# Mutating a minibinder against a Rieske domain-containing protein

The target was a Rieske domain-containing protein from Flavobacteriales.

Target sequence: MKTPIFILLIFVALSCSNSDDNNPNLPDVAVNKTLYLNNPSNNNLLFAGGYVEINGGIKGIVVYRGNNDTFYAYDLACPHLAVDSCDKMIIEDGIFLVCTCDNTKFALALGGAPQSDTKYAAKAYNVIQEGKKLIITNY

Starting binder sequence: SEKEEIFRLNRELSEEMAKLEDPELSNEERITRLNIMEKNAKKAKKKYEKSDSEYAKAFVKALENDVALYKVLIEILKKAMQ

The two are predicted to dock like this:
Amino acid sequence: MKTPIFILLIFVALSCSNSDDNNPNLPDVAVNKTLYLNNPSNNNLLFAGGYVEINGGIKGIVVYRGNNDTFYAYDLACPHLAVDSCDKMIIEDGIFLVCTCDNTKFALALGGAPQSDTKYAAKAYNVIQEGKKLIITNY
Amino acid sequence: SEKEEIFRLNRELSEEMAKLEDPELSNEERITRLNIMEKNAKKAKKKYEKSDSEYAKAFVKALENDVALYKVLIEILKKAMQ
Repeated sequence: MKTPIFILLIFVALSCSNSDDNNPNLPDVAVNKTLYLNNPSNNNLLFAGGYVEINGGIKGIVVYRGNNDTFYAYDLACPHLAVDSCDKMIIEDGIFLVCTCDNTKFALALGGAPQSDTKYAAKAYNVIQEGKKLIITNY
Repeated sequence: SEKEEIFRLNRELSEEMAKLEDPELSNEERITRLNIMEKNAKKAKKKYEKSDSEYAKAFVKALENDVALYKVLIEILKKAMQ
């Protein structure tokens, strides 16, 4: 069997359902945000690899346009640390969320998958597109 | 037009990335395709990096992110083949 590393990385997107209901490090915060793709402030979301940061969630939310016109939304709270122990994550090179307290990285294109031995991924929110409207929720 | 070309180039790269999900591809084939995608993304960036249009500015930023992603994926695949 061919090595499945790339296939595993691709299939992480199918596990977006691990939306951190089982993550004791992070509080539950209701999220219901709307973005409009025709707003110039969101022009980065017109292209794969583009992202914007918005207020909301625990420590802010990054909205990322992946391939196949799929959108992802992640909380900027470090998922593997106590919520008050670290500032929000930063975006490095446009492809990683980085927890500045310990340099742990989470891949934007891979469903927020950790790039180290932690079992927690970046906390993800649902994104539904209705025309030019993106609706970001956790219910 | 410039806008039409930008959106066409963006769609082409996204489609090529999606094709890498095919489980029948070898990792060597994935790397070959990623190298071509990296070259094409860099060429597109160079073509539009001096444009004043807001669509071109956003596209160039996305291409920079795409190039970084392709490089990381190539290294991951090379490591998995060792």

All structures and binding changes described here were predicted by computation, and none was observed experimentally.

## Step 1: F7Y

F7, in the binder's first helix, lay against target L46 and F47. The F7Y variant was predicted to bind less avidly than the starting design, which remained the current lead.

Y7 kept target F47 but lost L46, and a new hydrogen bond from the backbone of binder S14 to target N67 did not compensate. The added hydroxyl may have suited this nonpolar patch poorly.

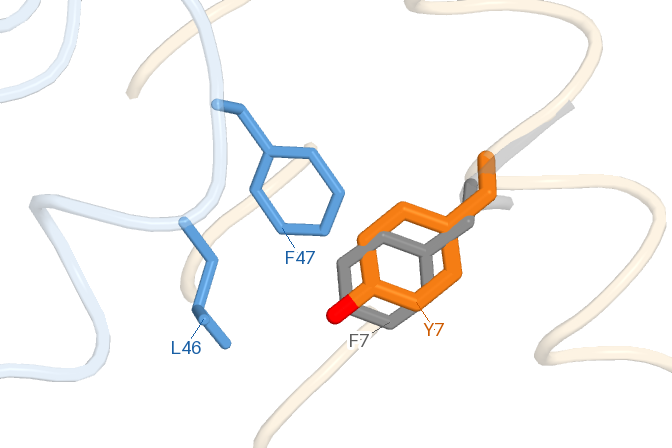
F7Y beside target L46 and F47, with the old side chain gray, the new one orange and target residues blue. These views use one predicted model apiece and draw its polar contacts as dashes; the text follows the consensus of the predictions, so the two can differ.

## Step 2: N65Q

Binder N65, in helix 3, hydrogen-bonded to the backbone of target G49 and rested against G49 and G94. When the N65Q variant was assessed, its computed binding was much weaker than the current lead's.

Q65 touched target Y51 and G94 without making the hydrogen bond, and binder V72 lost target I95. One extra methylene probably carried the amide past its backbone partner.

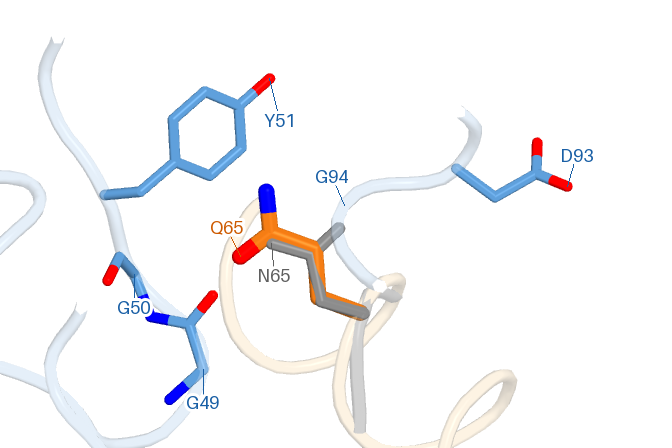
N65Q with target G49, Y51 and G94.

## Step 3: Y55M

Binder Y55, in helix 3, contacted target L46. In the model, Y55M made the design bind worse, and it was set aside.

M55 touched both L46 and F47 of the target, so no lost contact explained the result. A rigid aromatic ring may have covered this patch better than a flexible chain.

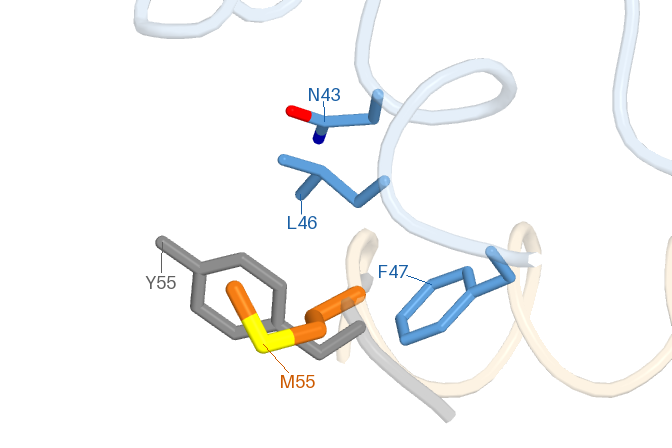
Y55M near target N43, L46 and F47.

## Step 4: F59I

Binder F59, also in helix 3, sat against target F47. The prediction was that F59I greatly weakened binding, so phenylalanine stayed.

I59 still reached target F47, but binder F7 lost target L46. The smaller, branched side chain probably could not replace the contact between aromatic rings, and may have disturbed neighboring packing.

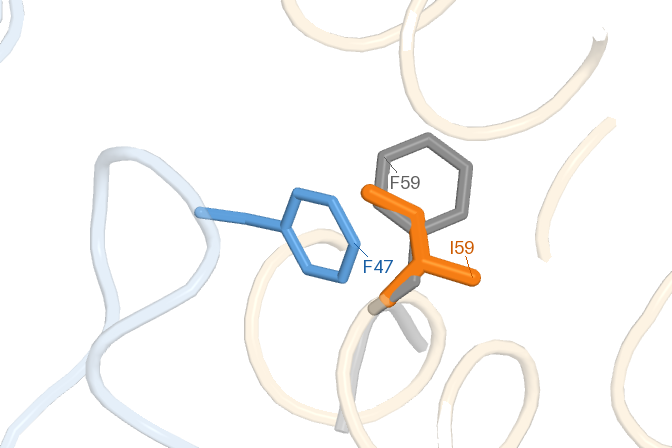
F59I beside target F47.

## Step 5: I6W/A18L/K61I/L77P

In binder helix 1, I6 contacted target F47 and A18 grazed target N68. In helix 3, K61 and L77 only brushed target N44 and F6, respectively. Predicted binding after I6W/A18L/K61I/L77P was sharply reduced, and the current lead stood.

The variant could not be placed reliably on the target. Proline may have disrupted helix 3, or tryptophan may have crowded target F47, but no mutation was tested alone.

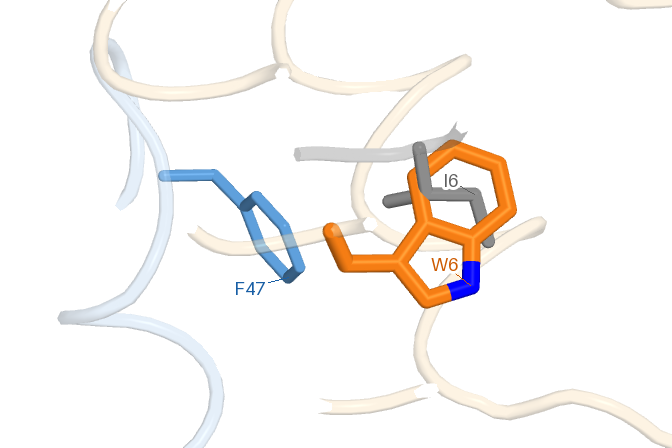
I6W near target F47, with the variant superimposed on the earlier design's pose.

## Step 6: N27S/A62K/L77F/A80R

Binder N27 in helix 2 and L77 in helix 3 scarcely reached target F6. Also in helix 3, A62 skimmed target F47 through G50, and A80 contacted target I5. The N27S/A62K/L77F/A80R variant was expected to bind far less avidly than the current lead and was dropped.

K62 met target F47 and hydrogen-bonded to the A48 backbone, while S27 and R80 had no stable contacts and F77 only marginal ones. The binder shifted, gaining bonds from S14 to target N67 and contact between A68 and target D93. However, N10 lost its bond to target A48, and N65 and L69 lost their packing on target G49 and A109. Lysine may have needed more room than this close approach allowed, although its effect was not isolated.

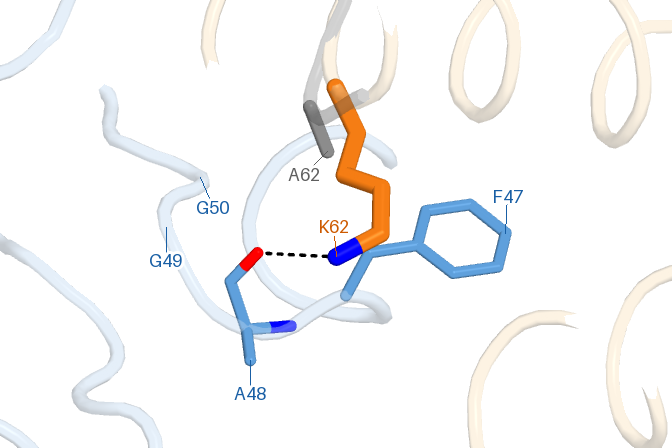
A62K alongside target F47, A48, G49 and G50.

## Step 7: N10E

Binder N10, in helix 1, touched target F47 and hydrogen-bonded to the A48 backbone. On assessment, the N10E variant had weaker modelled binding than the current lead and was not kept.

E10 preserved both interactions, leaving the decline unexplained by contacts. Glutamate's greater length, perhaps together with its charge, may have been awkward so near the target backbone.

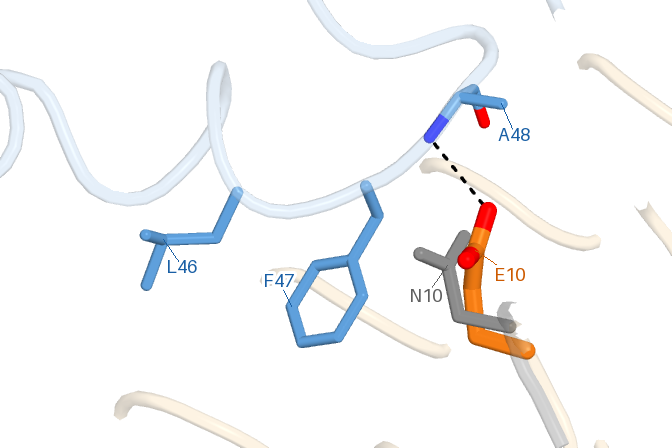
N10E with target L46, F47 and A48.

## Step 8: D66N

Binder D66, in helix 3, made only glancing contact with target A48 and G49. By the model's estimate, D66N made the design bind better, and this variant became the current lead.

N66 formed a hydrogen bond to the backbone of target A48. Asparagine is about the size of aspartate but is neutral and can donate a hydrogen bond, which probably suited the exposed backbone of this loop.

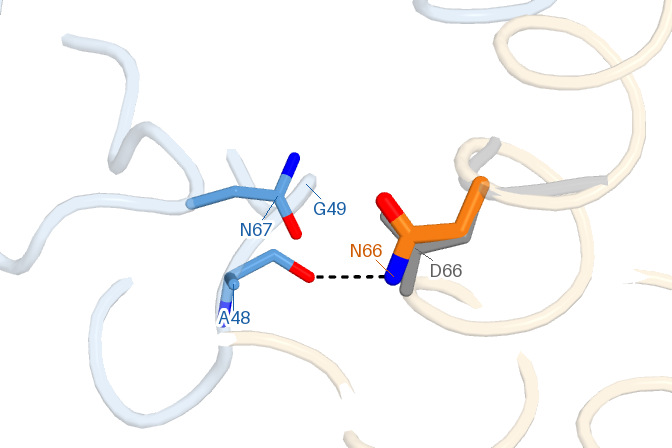
D66N near target A48, G49 and N67.

## Step 9: E54A

Binder E54, in helix 3, lightly brushed target N43. The expectation from modelling was that E54A left binding essentially unchanged, so the current lead kept E54.

A54 was just as marginally involved, suggesting that the glutamate contributed little at this edge of the interface.

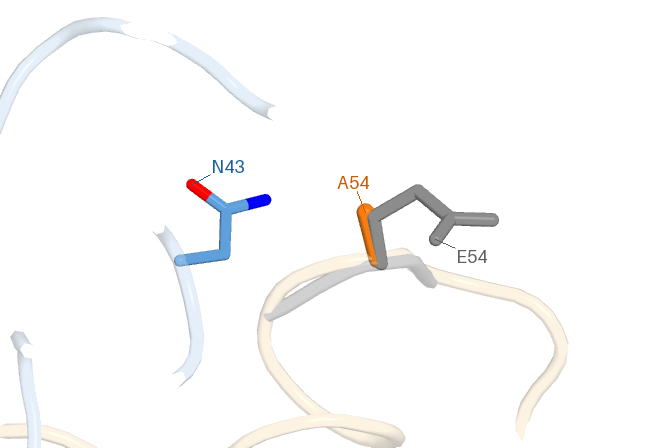
E54A near target N43, with the old binder overlaid on the new pose.

## Step 10: E38I

Binder E38, in helix 2, had no persistent contact with the target. Computed binding after E38I was about the same, and the mutation was not carried forward.

I38 likewise found no partner, probably because it lay outside the interface. A hydrogen bond appeared between the binder's S14 backbone and target N67 without evident benefit.

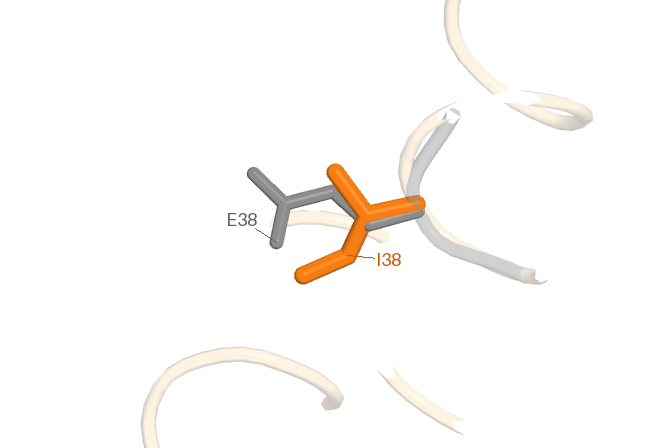
E38I, with the old binder overlaid on the new pose and no target residue near enough to draw.

## Step 11: A58L/N65R/N66Y/L69F

Along binder helix 3, A58 touched target N43 and F47, N65 and N66 bonded to the target backbone at G49 and A48, and L69 contacted target A109. The A58L/N65R/N66Y/L69F variant was predicted to bind much less avidly than the current lead and was discarded.

L58 kept its partners, and R65 and Y66 retained the backbone bonds. However, R65 lost target G94, F69 traded target A109 for N67 and I95, and binder N10 lost its bond to target A48. Together, the larger side chains may have crowded a closely fitting surface.

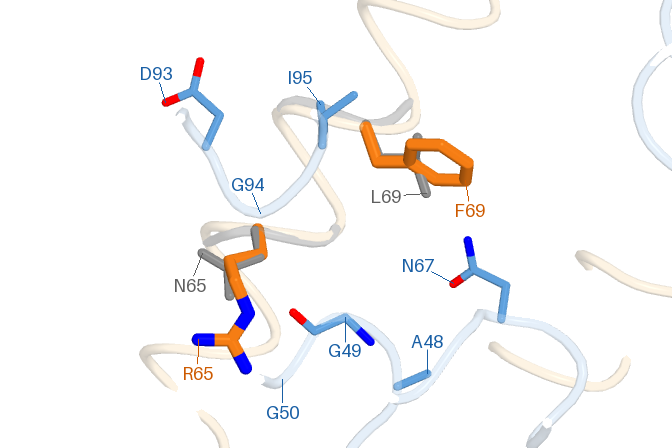
N65R and L69F near target G49, N67, G94 and I95, with the old binder overlaid on the new pose.

## Step 12: N10V/S14Q/A62N/N66S

Binder N10 and N66 bonded to the target A48 backbone from helices 1 and 3. Nearby, binder S14 touched target N67, and A62 touched target F47. Assessment of N10V/S14Q/A62N/N66S gave far weaker predicted binding, leaving the current lead in place.

No dependable bound arrangement emerged. Valine's side chain cannot hydrogen-bond and serine has a shorter reach than asparagine, so both links to target A48 may have failed.

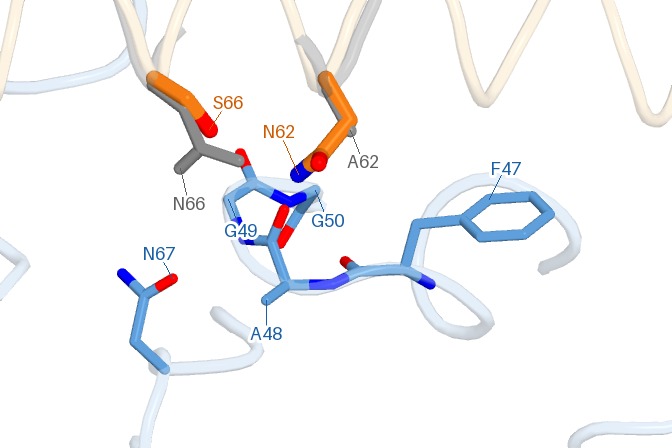
A62N and N66S near target F47, A48 and G49, with the variant superimposed on the earlier design's pose.

## Step 13: S14H/F59M/N65F/N66T

Binder S14 in helix 1 contacted target N67. In helix 3, F59 met target F47, while N65 and N66 bonded to target G49 and A48. In the calculation, S14H/F59M/N65F/N66T made the design bind far worse, and it was rejected.

The binder's position was too uncertain to assign contacts. Removing an aromatic partner of target F47 along with both amides plausibly cost several anchors at once.

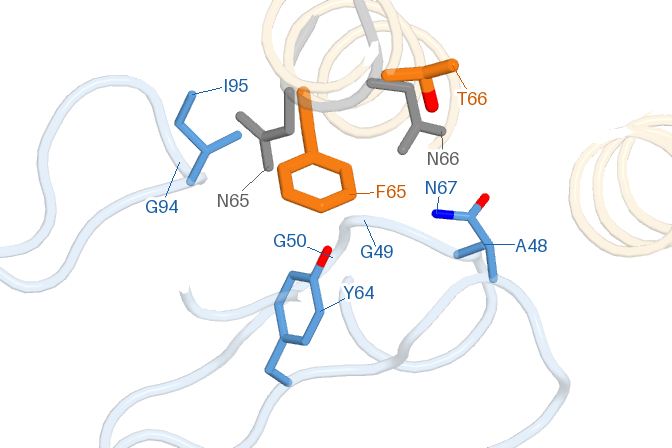
N65F and N66T near target A48, G49 and G94, with the variant superimposed on the earlier design's pose.

## Step 14: N10D/N65Q/A68L/L77A

Binder N10 and N65 bonded to target A48 and G49. Further along helix 3, A68 touched target I95, and L77 had no stable partner. The forecast was that N10D/N65Q/A68L/L77A weakened binding severely, so the current lead was retained.

D10 preserved the asparagine's contacts and A77 remained unengaged, but Q65 again lacked the bond to target G49. L68 moved to target D93, L69 exchanged target A109 for I95, and V72 lost target I95 and F96. Given step 2, N65Q was a likely contributor.

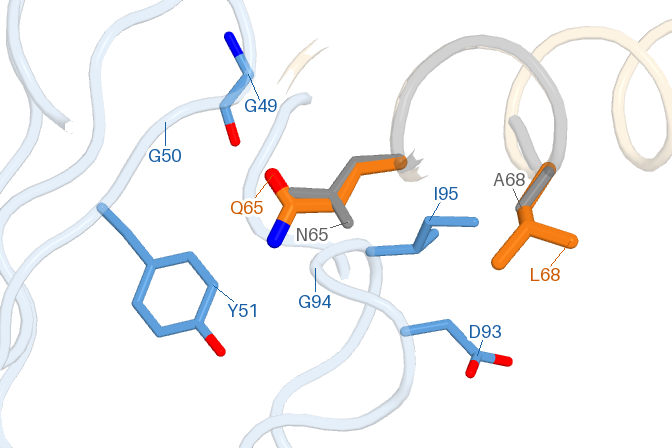
N65Q and A68L near target G49, Y51, D93 and I95, with the old binder overlaid on the new pose.

## Step 15: F7G/N10H/A62N/A68D

Binder F7, N10 and A62 all bordered target F47, with F7 also reaching target L46, while A68 contacted target I95. Modelled binding after F7G/N10H/A62N/A68D was greatly reduced, and none of the mutations was kept.

H10 and N62 each touched target F47 and bonded to A48, but binder N65 and N66 lost their bonds to the target backbone. G7 had no lasting contact, and D68 lay near target D93. Lost packing, displaced hydrogen bonds and repulsion between the aspartates could all have contributed.

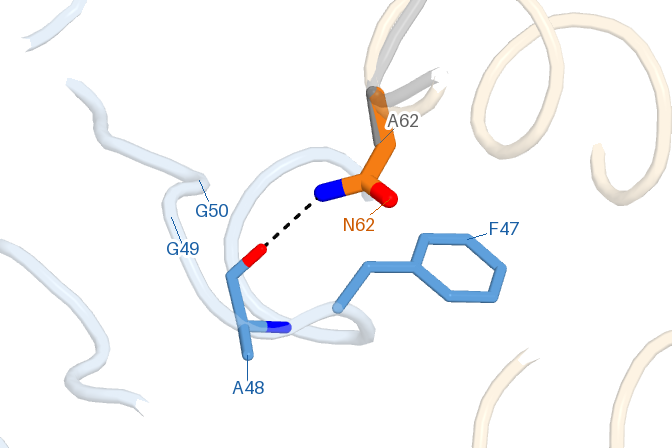
A62N alongside target F47 through G50, with the old binder overlaid on the new pose.

## Step 16: N10D/N27Y/A68Q/V72F

Binder N10 engaged target F47 and A48, whereas N27 in helix 2 had no regular partner. In helix 3, A68 touched target I95, and V72 touched target I95 and F96. The N10D/N27Y/A68Q/V72F variant was predicted to bind more avidly than the current lead and replaced it.

D10 kept the existing contacts, and Y27 remained unengaged. Q68 lay against target D93 and I95, while F72 extended beyond target I95 and F96 to A107, L110 and Q115. The ring may have filled a largely hydrophobic area beyond valine's reach, with neutral glutamine tolerated beside target D93. Because the mutations came together, none could be credited alone.

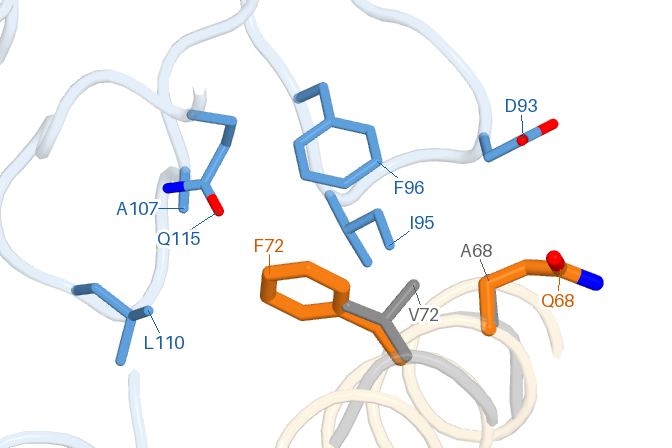
V72F and A68Q with target D93, I95, F96, A107, L110 and Q115, the old binder overlaid on the new pose.

## The final design and the target's preferences

The best design carried N10D/N27Y/D66N/A68Q/V72F. It had a confidently modelled interface and was predicted to bind far better than the start.

Final binder sequence: SEKEEIFRLDRELSEEMAKLEDPELSYEERITRLNIMEKNAKKAKKKYEKSDSEYAKAFVKALENNVQLYKFLIEILKKAMQ

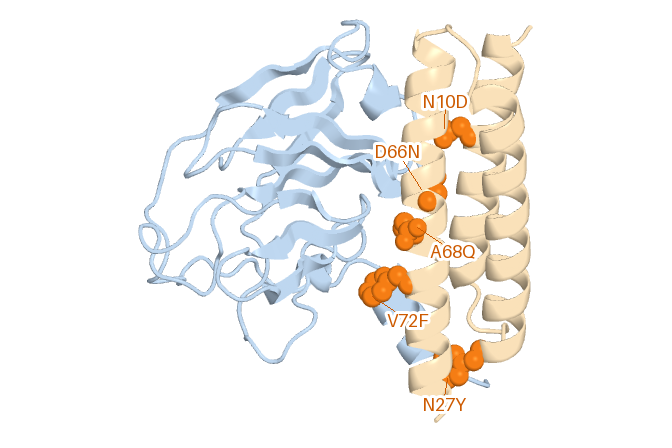
The whole final complex, with the target pale blue, the binder pale orange and side chains that differ from the start as orange spheres.

The predictions favored an aromatic enclosure around target L46 and F47, formed by binder F7, Y55 and F59 and supported by I6, A58 and A62. Even the modest substitutions F7Y, Y55M and F59I lowered predicted binding.

They also favored short polar side chains against the target backbone: asparagine at binder position 65 for target G49, and asparagine at 66 with asparagine or aspartate at 10 for target A48. Beside target I95 and F96, they favored a combination containing binder Q68 and a large aromatic F72, with L69 still on target A109. The mutations tried at binder positions 38 and 54 mattered little.

The predictions argued against lengthening binder position 10 to glutamate or 65 to glutamine, and against aspartate at 66. Less certainly, since the evidence came from combined mutations, they favored keeping binder positions 58 and 62 small, keeping proline out of helix 3, and avoiding negative charge beside target D93.